# Reading a minibinder interface on a leucine-rich repeat protein

An arginine stands in a loop near the end of the target chain, a positive charge beside a patch of aromatic and aliphatic side chains. The target is a leucine-rich repeat domain-containing protein from Skeletonema marinoi, possibly just one domain of it, and the binder is a 91-residue miniprotein. All structures and all shifts in binding described here are computed predictions, unchecked by experiment.

Target sequence: MMAANGWYIYNGLEAVPPGVTRVRIDESLTVIPALAFEGNCNIEELECHDLVKTVERSAFYNCPSLRLVIMPGVEVVEDCAFGDCKALTVVECDKLERIGGGAFSWCKSLTSINLPSAKIVEYIAFCDCHALTNIKFGDKLESIIRGGIP

Starting binder: DGLRMSSEQEGSTLILEEDEEEGTYNLEVYQDGELLITITTDDEIPGMEAFMLAAVYANKNGKNFSAEELADFIKEKMKDDDVELEFDYNN

Backbone model:
């Protein structure tokens, strides 16, 4: 479903149409479901409203064109949620608290990420991020876990 | 350039940096701008674990800890890991 500004509004009820490059999350959703955009080779930009709280397991796994993610209210990113997003360069995630295993793995274009609210981080959340040279945490880190995000 | 991770926790600054020339990862912990301890490992994952343990410890204790207390905490938490950590007490 296209908005007037050329953004597709994802509502969780239908498969994303072919050719969609810019996605906004419908106001009715607080969760981006597991695998929702897995393997989508066309999405380039994701914008979430403030009440999206969770990106579930592998929701954007292997989205090779995804370059911009704005998720200001998201608190939880589950395992592999943005794994193998080879083009990802911009992530706005100021409220992100819990980061799953492989959540940003193989994000080969990501050079920096700011995690001011991170509390619980899987130690392999950023594995194989070959361009990543700056990860900045805030003052809220509570634990590092090996396996599983609660 | 190599990996760099940083955090500020209750007046302590924690910096993990990769030394590409030496093939090491060096965790430096500062209090009030002065280096308290350097923790070194040859492996990225143990380096990241030590960094995050130090951040958790500093968050819980503020500036009320010594280099030895932090080192003992990290050693205890990583004692069952098959890793080698070097501790340089810089005071």
């Amino acid at each position: 479903m296209m908005a007037a500004n050329g953004w597709y509004i994802y509502n969780g009820l239908e498969a994303v149409p072919p050719g969609v490059t810019r996605v906004r999350i419908d106001e009715s959703l607080t969760v981006i479901p597991a695998l929702a955009f897995e393997g989508n080779c066309n999405i380039e930009e994701l914008e979430c409203h403030d009440l999206v709280k969770t990106v579930e397991r592998s929701a954007f796994y292997n989205c090779p064109s995804l370059r911009l993610v704005i998720m200001p209210g998201v608190e939880v990113v589950e395992d592999c949620a943005f794994g193998d997003c080879k083009a990802l360069t911009v992530v706005e995630c100021d409220k992100l608290e819990r980061i799953g295993g492989g959540a940003f793995s193989w994000c080969k274009s990501l050079t920096s990420i700011n995690l001011p609210s991170a509390k619980i981080v899987e130690y392999i959340a950023f594995c194989d991020c070959h361009a990543l040279t700056n990860i900045k945490f805030g003052d809220k880190l509570e634990s590092i876990i090996r396996g599983g995000i609660p | 350039d190599g990996l760099r991770m940083s955090s500020e926790q209750e007046g302590s600054t924690l910096i993990l940096e990769e030394d590409e020339e030496e093939g090491t990862y060096n965790l430096e912990v500062y209090q009030d701008g002065e280096l308290l301890i350097t923790i070194t490992t040859d492996d990225e994952i143990p380096g990241m674990e030590a960094f995050m343990l130090a951040a958790v410890y500093a968050n819980k204790n503020g500036k009320n800890f010594s280099a030895e207390e932090l080192a003992d905490f990290i050693k205890e938490k990583m004692k069952d890991d098959d890793v080698e950590l070097e501790f340089d007490y810089n005071n």

The binder meets the target mainly through its first strand and first helix. Each trial mutates the best design so far, called the reference, and is compared with it. Mutations are always in the binder.

## Trial 1

Q: What follows from Leu3 to Gln, in a loop, with Glu8 to Asp, in the first strand?

A: The variant ranks about level, and the reference stays. Neither original residue holds a steady target contact, and Gln3 only grazes target Cys129. Elsewhere, binder Met48 gains contact with target Cys127, while binder Ser6 loses its backbone hydrogen bond to target Ile135.

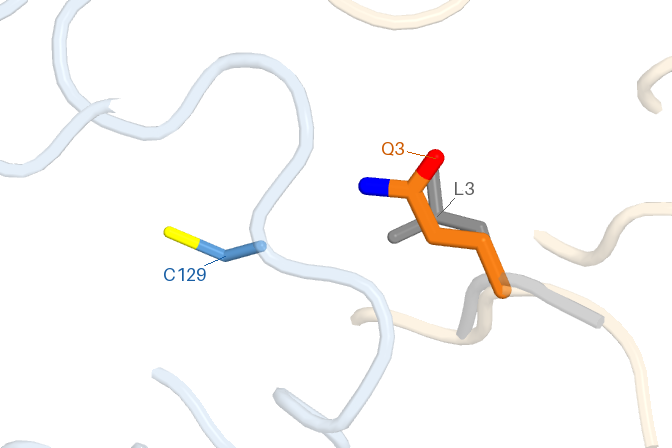
Leu3 to Gln near target Cys129, with the old side chain gray, the new one orange and target residues blue. The close-ups each come from a single predicted structure, whose polar contacts are dashed; the text counts only contacts that most of the models share.

## Trial 2

Q: How does Glu49 to Asp, in the first helix, fare?

A: It ranks lower and is dropped. Glu49 forms a salt bridge with target Arg146. Aspartate keeps the charge but is one carbon shorter, so reach may matter, although the variant cannot be placed reliably enough to tell.

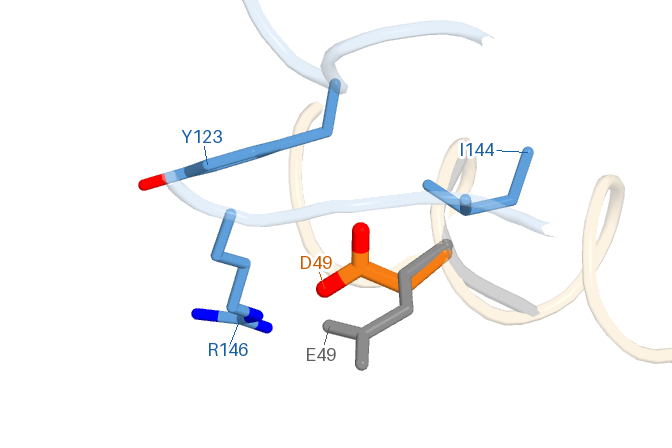
Glu49 to Asp, overlaid on the earlier pose, with target Tyr123, Ile144 and Arg146.

## Trial 3

Q: What about Glu49 to Val together with Asp81 to Ser, in a loop?

A: The pair is predicted to impair binding and is discarded. Both original acids pair with target Arg146, and neither replacement carries a charge. Losing that attraction is a plausible cause, but the new pose is uncertain and the mutations cannot be separated.

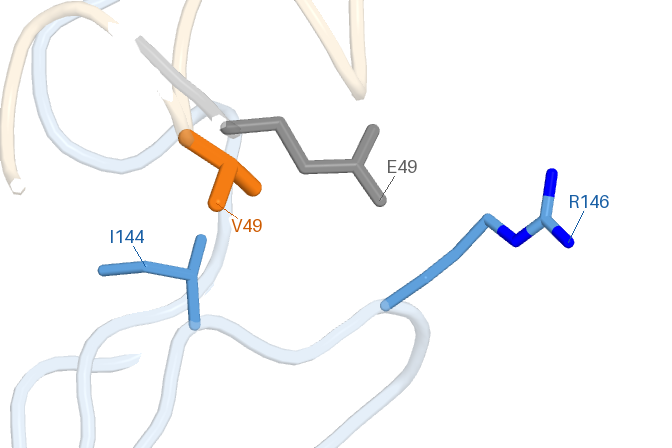
Glu49 to Val with target Ile144 and Arg146.

## Trial 4

Q: How do Met5 to Val and Ser7 to Leu, both in the first strand, compare with the reference?

A: They rank lower and are not kept. Met5 only brushes target Ile135, and Ser7 has no steady partner. With no trustworthy pose for the variant, the contacts leave the decline unexplained.

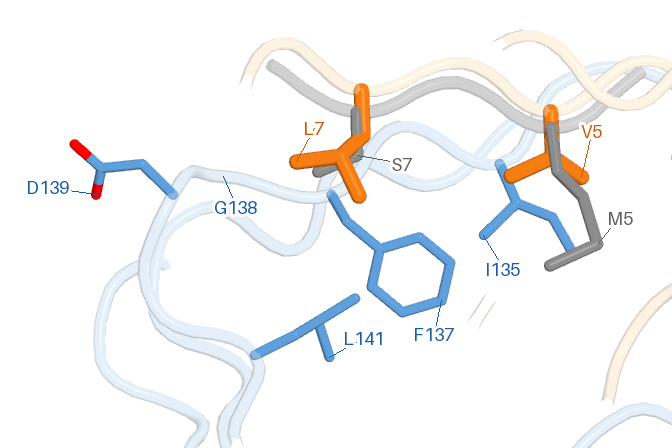
Met5 to Val and Ser7 to Leu, overlaid on the earlier pose, near target Ile135, Phe137 and Leu141.

## Trial 5

Q: What does Ala58 to Val do in the first helix?

A: The ranking hardly moves, so the reference stands. Neither side chain steadily engages the target. Nearby, binder Val56 reaches target Ser143 and binder Asn59 hydrogen-bonds to the backbone of target Leu141, without evident benefit.

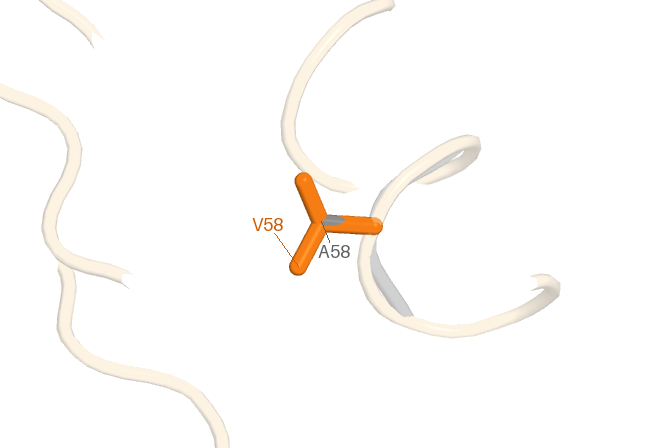
Ala58 to Val, with no target residue close enough to draw.

## Trial 6

Q: What comes of Arg4 to Tyr, in the first strand, with Glu49 to Asn?

A: This combination ranks lower and is set aside. Arg4 lightly touches target Thr133, while Glu49 bridges to target Arg146, which neutral asparagine cannot do. The variant's placement is unreliable, and either mutation could be responsible.

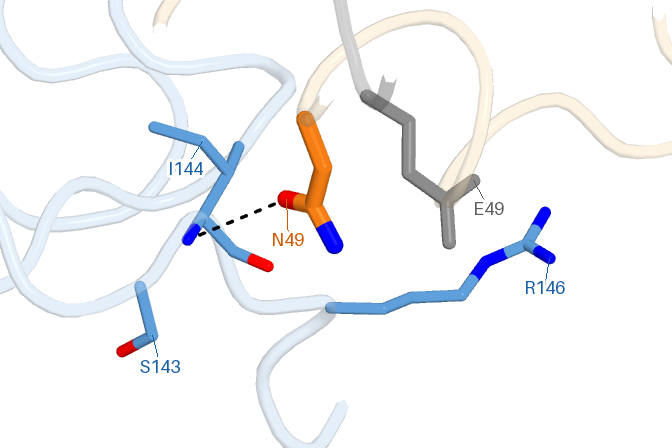
Glu49 to Asn with target Ser143, Ile144 and Arg146.

## Trial 7

Q: What is the effect of Ala55 to Met in the first helix?

A: Predicted binding is essentially unchanged, and alanine stays. It has no steady contact here, whereas methionine extends to target Ile135 and Phe137. Binder Met5 also meets target Leu132. The larger hydrophobic side chain evidently fits, but extra contact need not bring a gain.

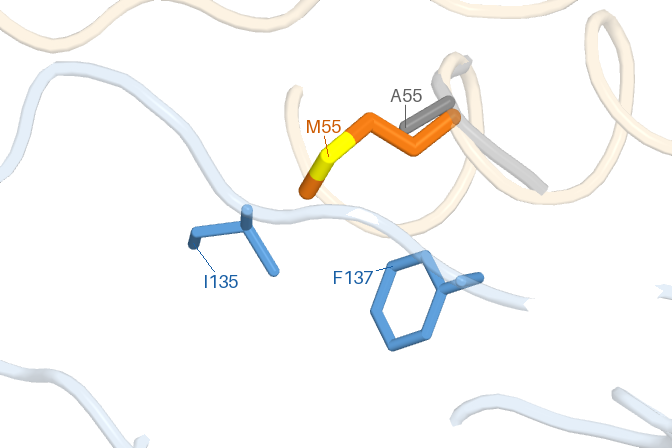
Ala55 to Met with target Ile135 and Phe137.

## Trial 8

Q: How does Ser6 to Thr, in the first strand, fare alongside Met52 to Leu, in the first helix?

A: The pair ranks higher and becomes the reference. Thr6 keeps serine's backbone pairing with target Ile135 and adds hydrogen bonding to the backbone of target Thr133. Leu52, like methionine, rests against target Phe137 and Ile144, but trades target Val121 for Tyr123. Binder Glu44 also gains a hydrogen bond to target His130.

Threonine favors strands, and leucine is a less flexible hydrophobe than methionine. Either could help, and neither is tested alone.

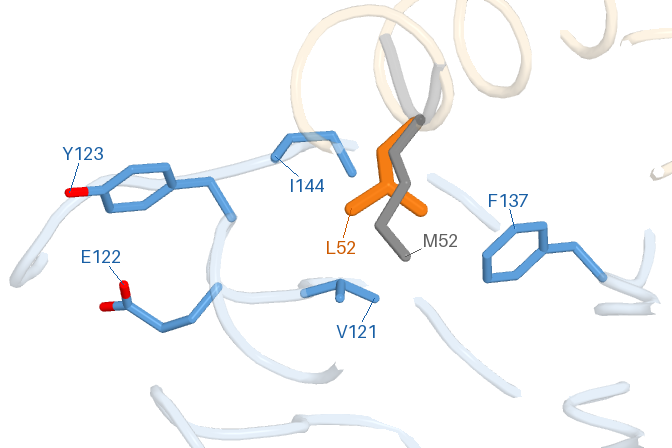
Met52 to Leu among target Val121, Tyr123, Phe137 and Ile144.

## Trial 9

Q: What happens with Glu44 to Lys in the first helix?

A: It is predicted to impair binding, so glutamate stays. Glu44 hydrogen-bonds to target His130 and the backbone of target Asp128, despite lying near that aspartate's negative charge. Lysine merely skims target Cys129 and His130, apparently replacing those bonds with nothing useful.

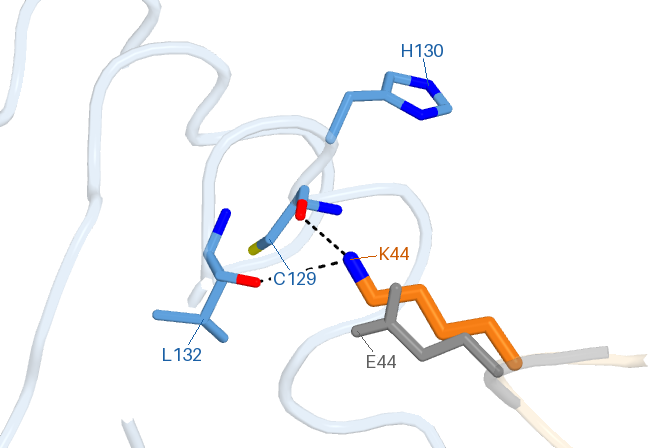
Glu44 to Lys with target Cys129, His130 and Leu132.

## Trial 10

Q: Where do Glu44 to Asp and Glu49 to Lys together leave the design?

A: They leave it ranked about the same and are not adopted. Asp44 loses glutamate's hydrogen bonds. Lys49 lies against target Tyr123, as Glu49 does in this reference, and also Ile144, but neither it nor binder Asp81 bridges to target Arg146.

Meanwhile, binder Arg4 gains backbone pairing with target Thr133 and Ile135, and binder Met5 reaches target Phe137. These gains may offset the losses, suggesting that the polar contacts at 44 and 49 are not indispensable.

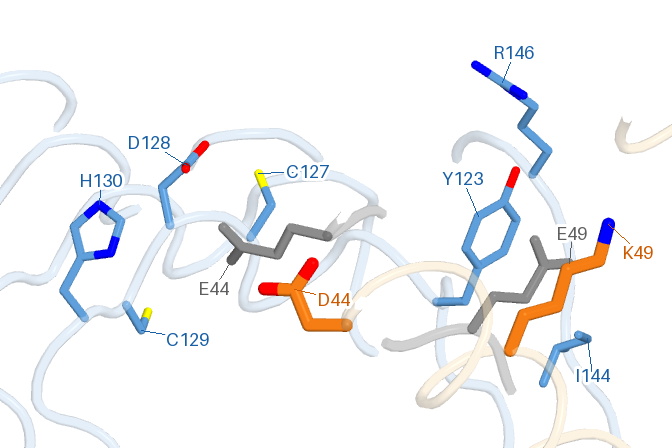
Glu44 to Asp and Glu49 to Lys with target Tyr123, Asp128, His130, Ile144 and Arg146.

## Trial 11

Q: What does Ser7 to Thr do in the first strand?

A: It ranks far higher and is carried forward. In this reference, Ser7 hydrogen-bonds to the backbone of target Ile135, and threonine does likewise, so the contacts do not explain the large gain. One inference is that threonine's branched side chain steadies the strand while preserving the hydroxyl, which the leucine of trial 4 lacks.

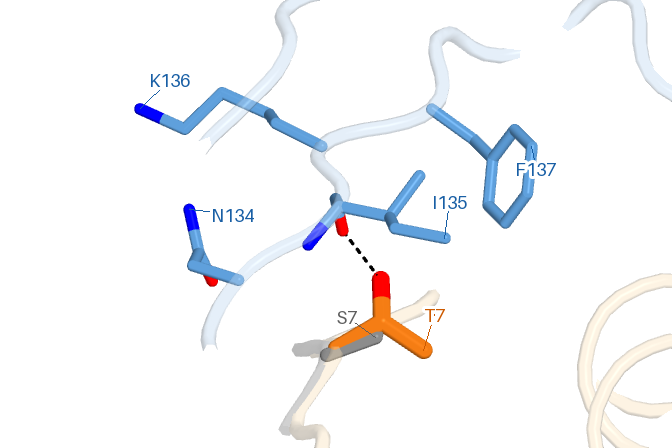
Ser7 to Thr beside target Asn134, Ile135, Lys136 and Phe137.

## Trial 12

Q: How does the design respond to Arg4 to Lys with Glu49 to Gln?

A: It ranks far lower, and the reference holds. Lys4 pairs its backbone with target Thr133, which arginine only grazes. Gln49 still leans on target Tyr123 but loses the salt bridge to Arg146, and binder Asn59 loses its bond to the backbone of target Asp139. The missing charge may contribute, though trial 10 tolerates its loss and Lys4 is not tested separately.

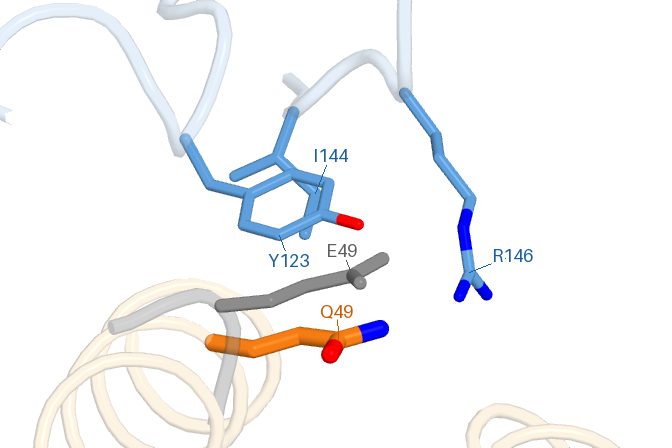
Glu49 to Gln with target Tyr123, Ile144 and Arg146.

## Trial 13

Q: What results from Phe51 to Tyr and Ala55 to Lys, both in the first helix?

A: They are predicted to impair binding greatly and are rejected. In the reference, Phe51 brushes target Ile135 and Ala55 sits against target Phe137. The variant docks differently: Tyr51 meets target Tyr123, while Lys55 hydrogen-bonds to that tyrosine and forms a salt bridge with target Asp79. Since methionine is tolerated at 55, added polarity on this hydrophobic face seems a likelier cause than size alone.

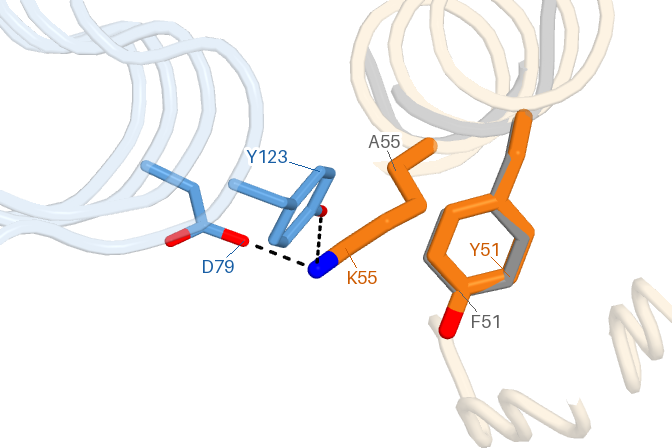
Phe51 to Tyr and Ala55 to Lys with target Asp79 and Tyr123.

## Trial 14

Q: What about Met5 to Ile, in the first strand, with Asn59 to Val, in the first helix?

A: This pair is predicted to improve binding and becomes the reference. Ile5 keeps methionine's contacts with target Leu132 and Ile135. Val59 gives up asparagine's hydrogen bonds to the backbone of target Asp139 and Leu141 and nestles against both residues instead.

Nonpolar contact may suit this loop, or isoleucine may stabilize the strand. Branching at 5 is no guarantee, since the trial 4 pair containing valine ranks lower.

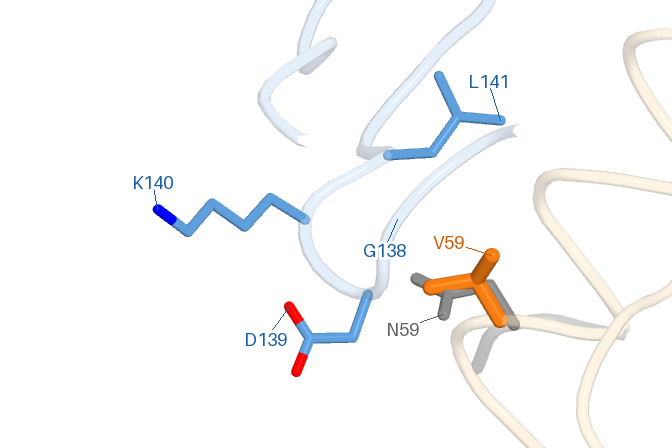
Asn59 to Val beside target Gly138, Asp139, Lys140 and Leu141.

## Trial 15

Q: How do Glu44 to Lys and Asp81 to Arg fare together?

A: They rank lower and are dropped. Lys44 forms a salt bridge with target Asp128 but forfeits glutamate's hydrogen bonds. Arg81 lies against target Arg146, replacing a salt bridge with neighboring positive charges. That repulsion may hurt, but Lys44 already ranks lower alone in trial 9.

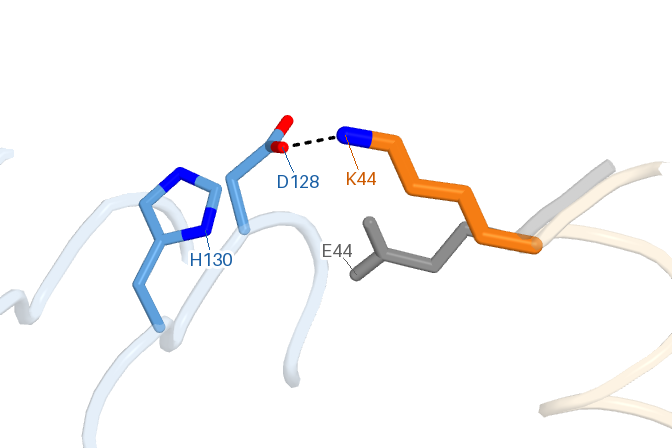
Glu44 to Lys with target Asp128 and His130.

## Trial 16

Q: What does Glu8 to Ala do in the first strand?

A: It makes no clear difference to the ranking and is not kept. Neither residue steadily touches the target. Binder Glu44 loses its bond to the backbone of target Asp128, and binder Ile45 its contact with target Ile124, at no apparent cost.

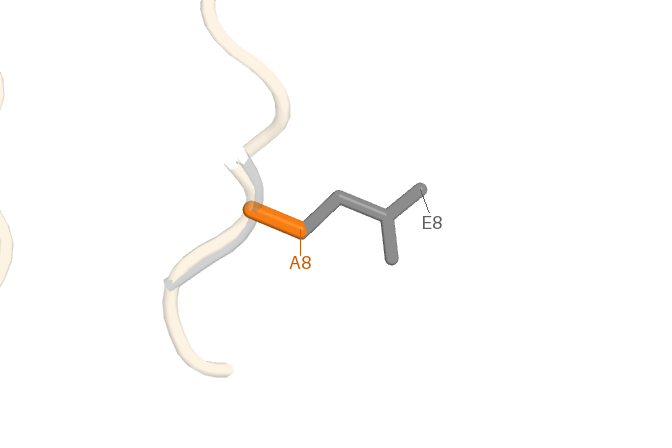
Glu8 to Ala, with no target residue close enough to draw.

## Trial 17

Q: What follows from Lys77 to Glu in the second helix?

A: The variant ranks alongside the reference, which stays. Neither side chain has a lasting target contact, which probably explains why reversing the charge matters so little.

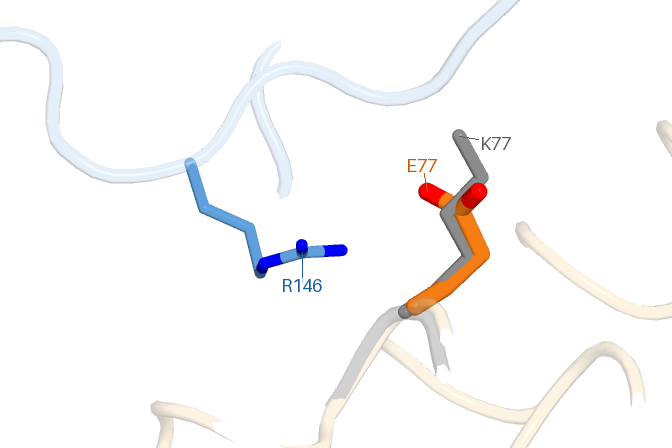
Lys77 to Glu near target Arg146.

## Trial 18

Q: How does Glu49 to Asp fare in the current reference?

A: It ranks lower, and glutamate stays. Asp49 keeps the salt bridge to target Arg146 but loses contact with target Tyr123, as do binder Ile45 and Leu52. Binder Val56 also leaves target Ile144, while binder Lys77 and Met78 gain contacts with the arginine. The shorter acid may preserve its bridge at the expense of the helix's hydrophobic fit.

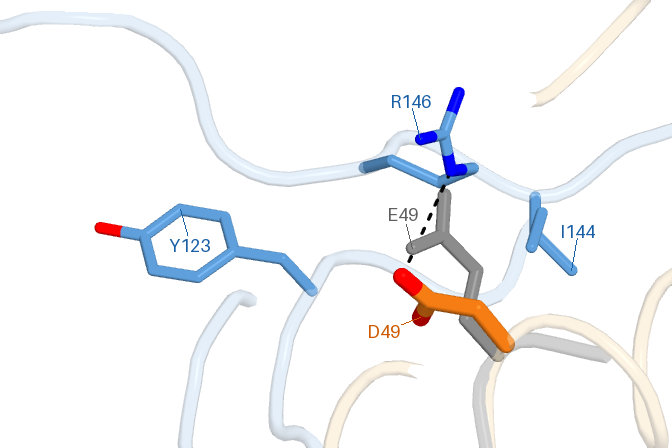
Glu49 to Asp with target Tyr123, Ile144 and Arg146.

## The final design

The best design comes from trial 14 and carries Met5 to Ile, Ser6 to Thr, Ser7 to Thr, Met52 to Leu and Asn59 to Val. It ranks far higher than the start, and its interface is predicted with confidence.

Final binder: DGLRITTEQEGSTLILEEDEEEGTYNLEVYQDGELLITITTDDEIPGMEAFLLAAVYAVKNGKNFSAEELADFIKEKMKDDDVELEFDYNN

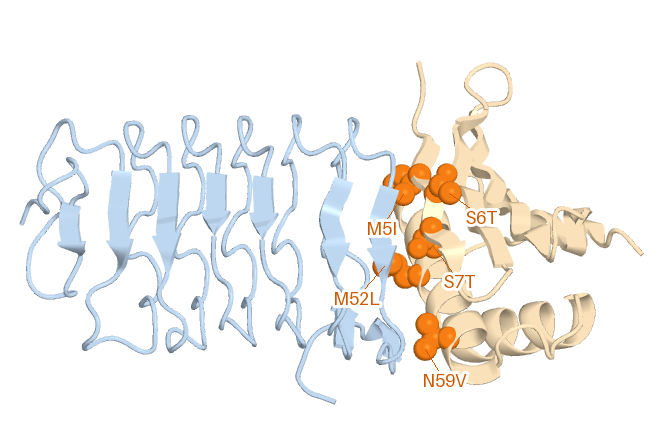
The final complex, with the target pale blue, the binder pale orange and side chains that differ from the start as orange spheres.

## What this target wants

The predictions favor a binder strand paired with the target backbone at Thr133 to Ile135. Binder Ile5 covers target Leu132 and Ile135, while threonines at 6 and 7 supply hydrogen bonds. Thr7 is the only mutation shown to help by itself.

They also favor a nonpolar helix face. Binder Ile45, Leu52, Leu53, Ala55, Val56 and Val59 together cover target Tyr123, Ile124, Phe137, Leu141 and Ile144. At the margins, the preferred design keeps Glu44 for target His130, Asp81 for target Arg146, and Glu49, long enough to engage both that arginine and Tyr123.

The predictions argue against aspartate at 49 and lysine at 44. Less firmly, because these come in pairs, they disfavor neutral residues at 49, leucine at 7, arginine at 81 and added polarity at 51 and 55. The substitutions tried at 3, 8, 58 and 77, which have little or no target contact, leave predicted binding about the same.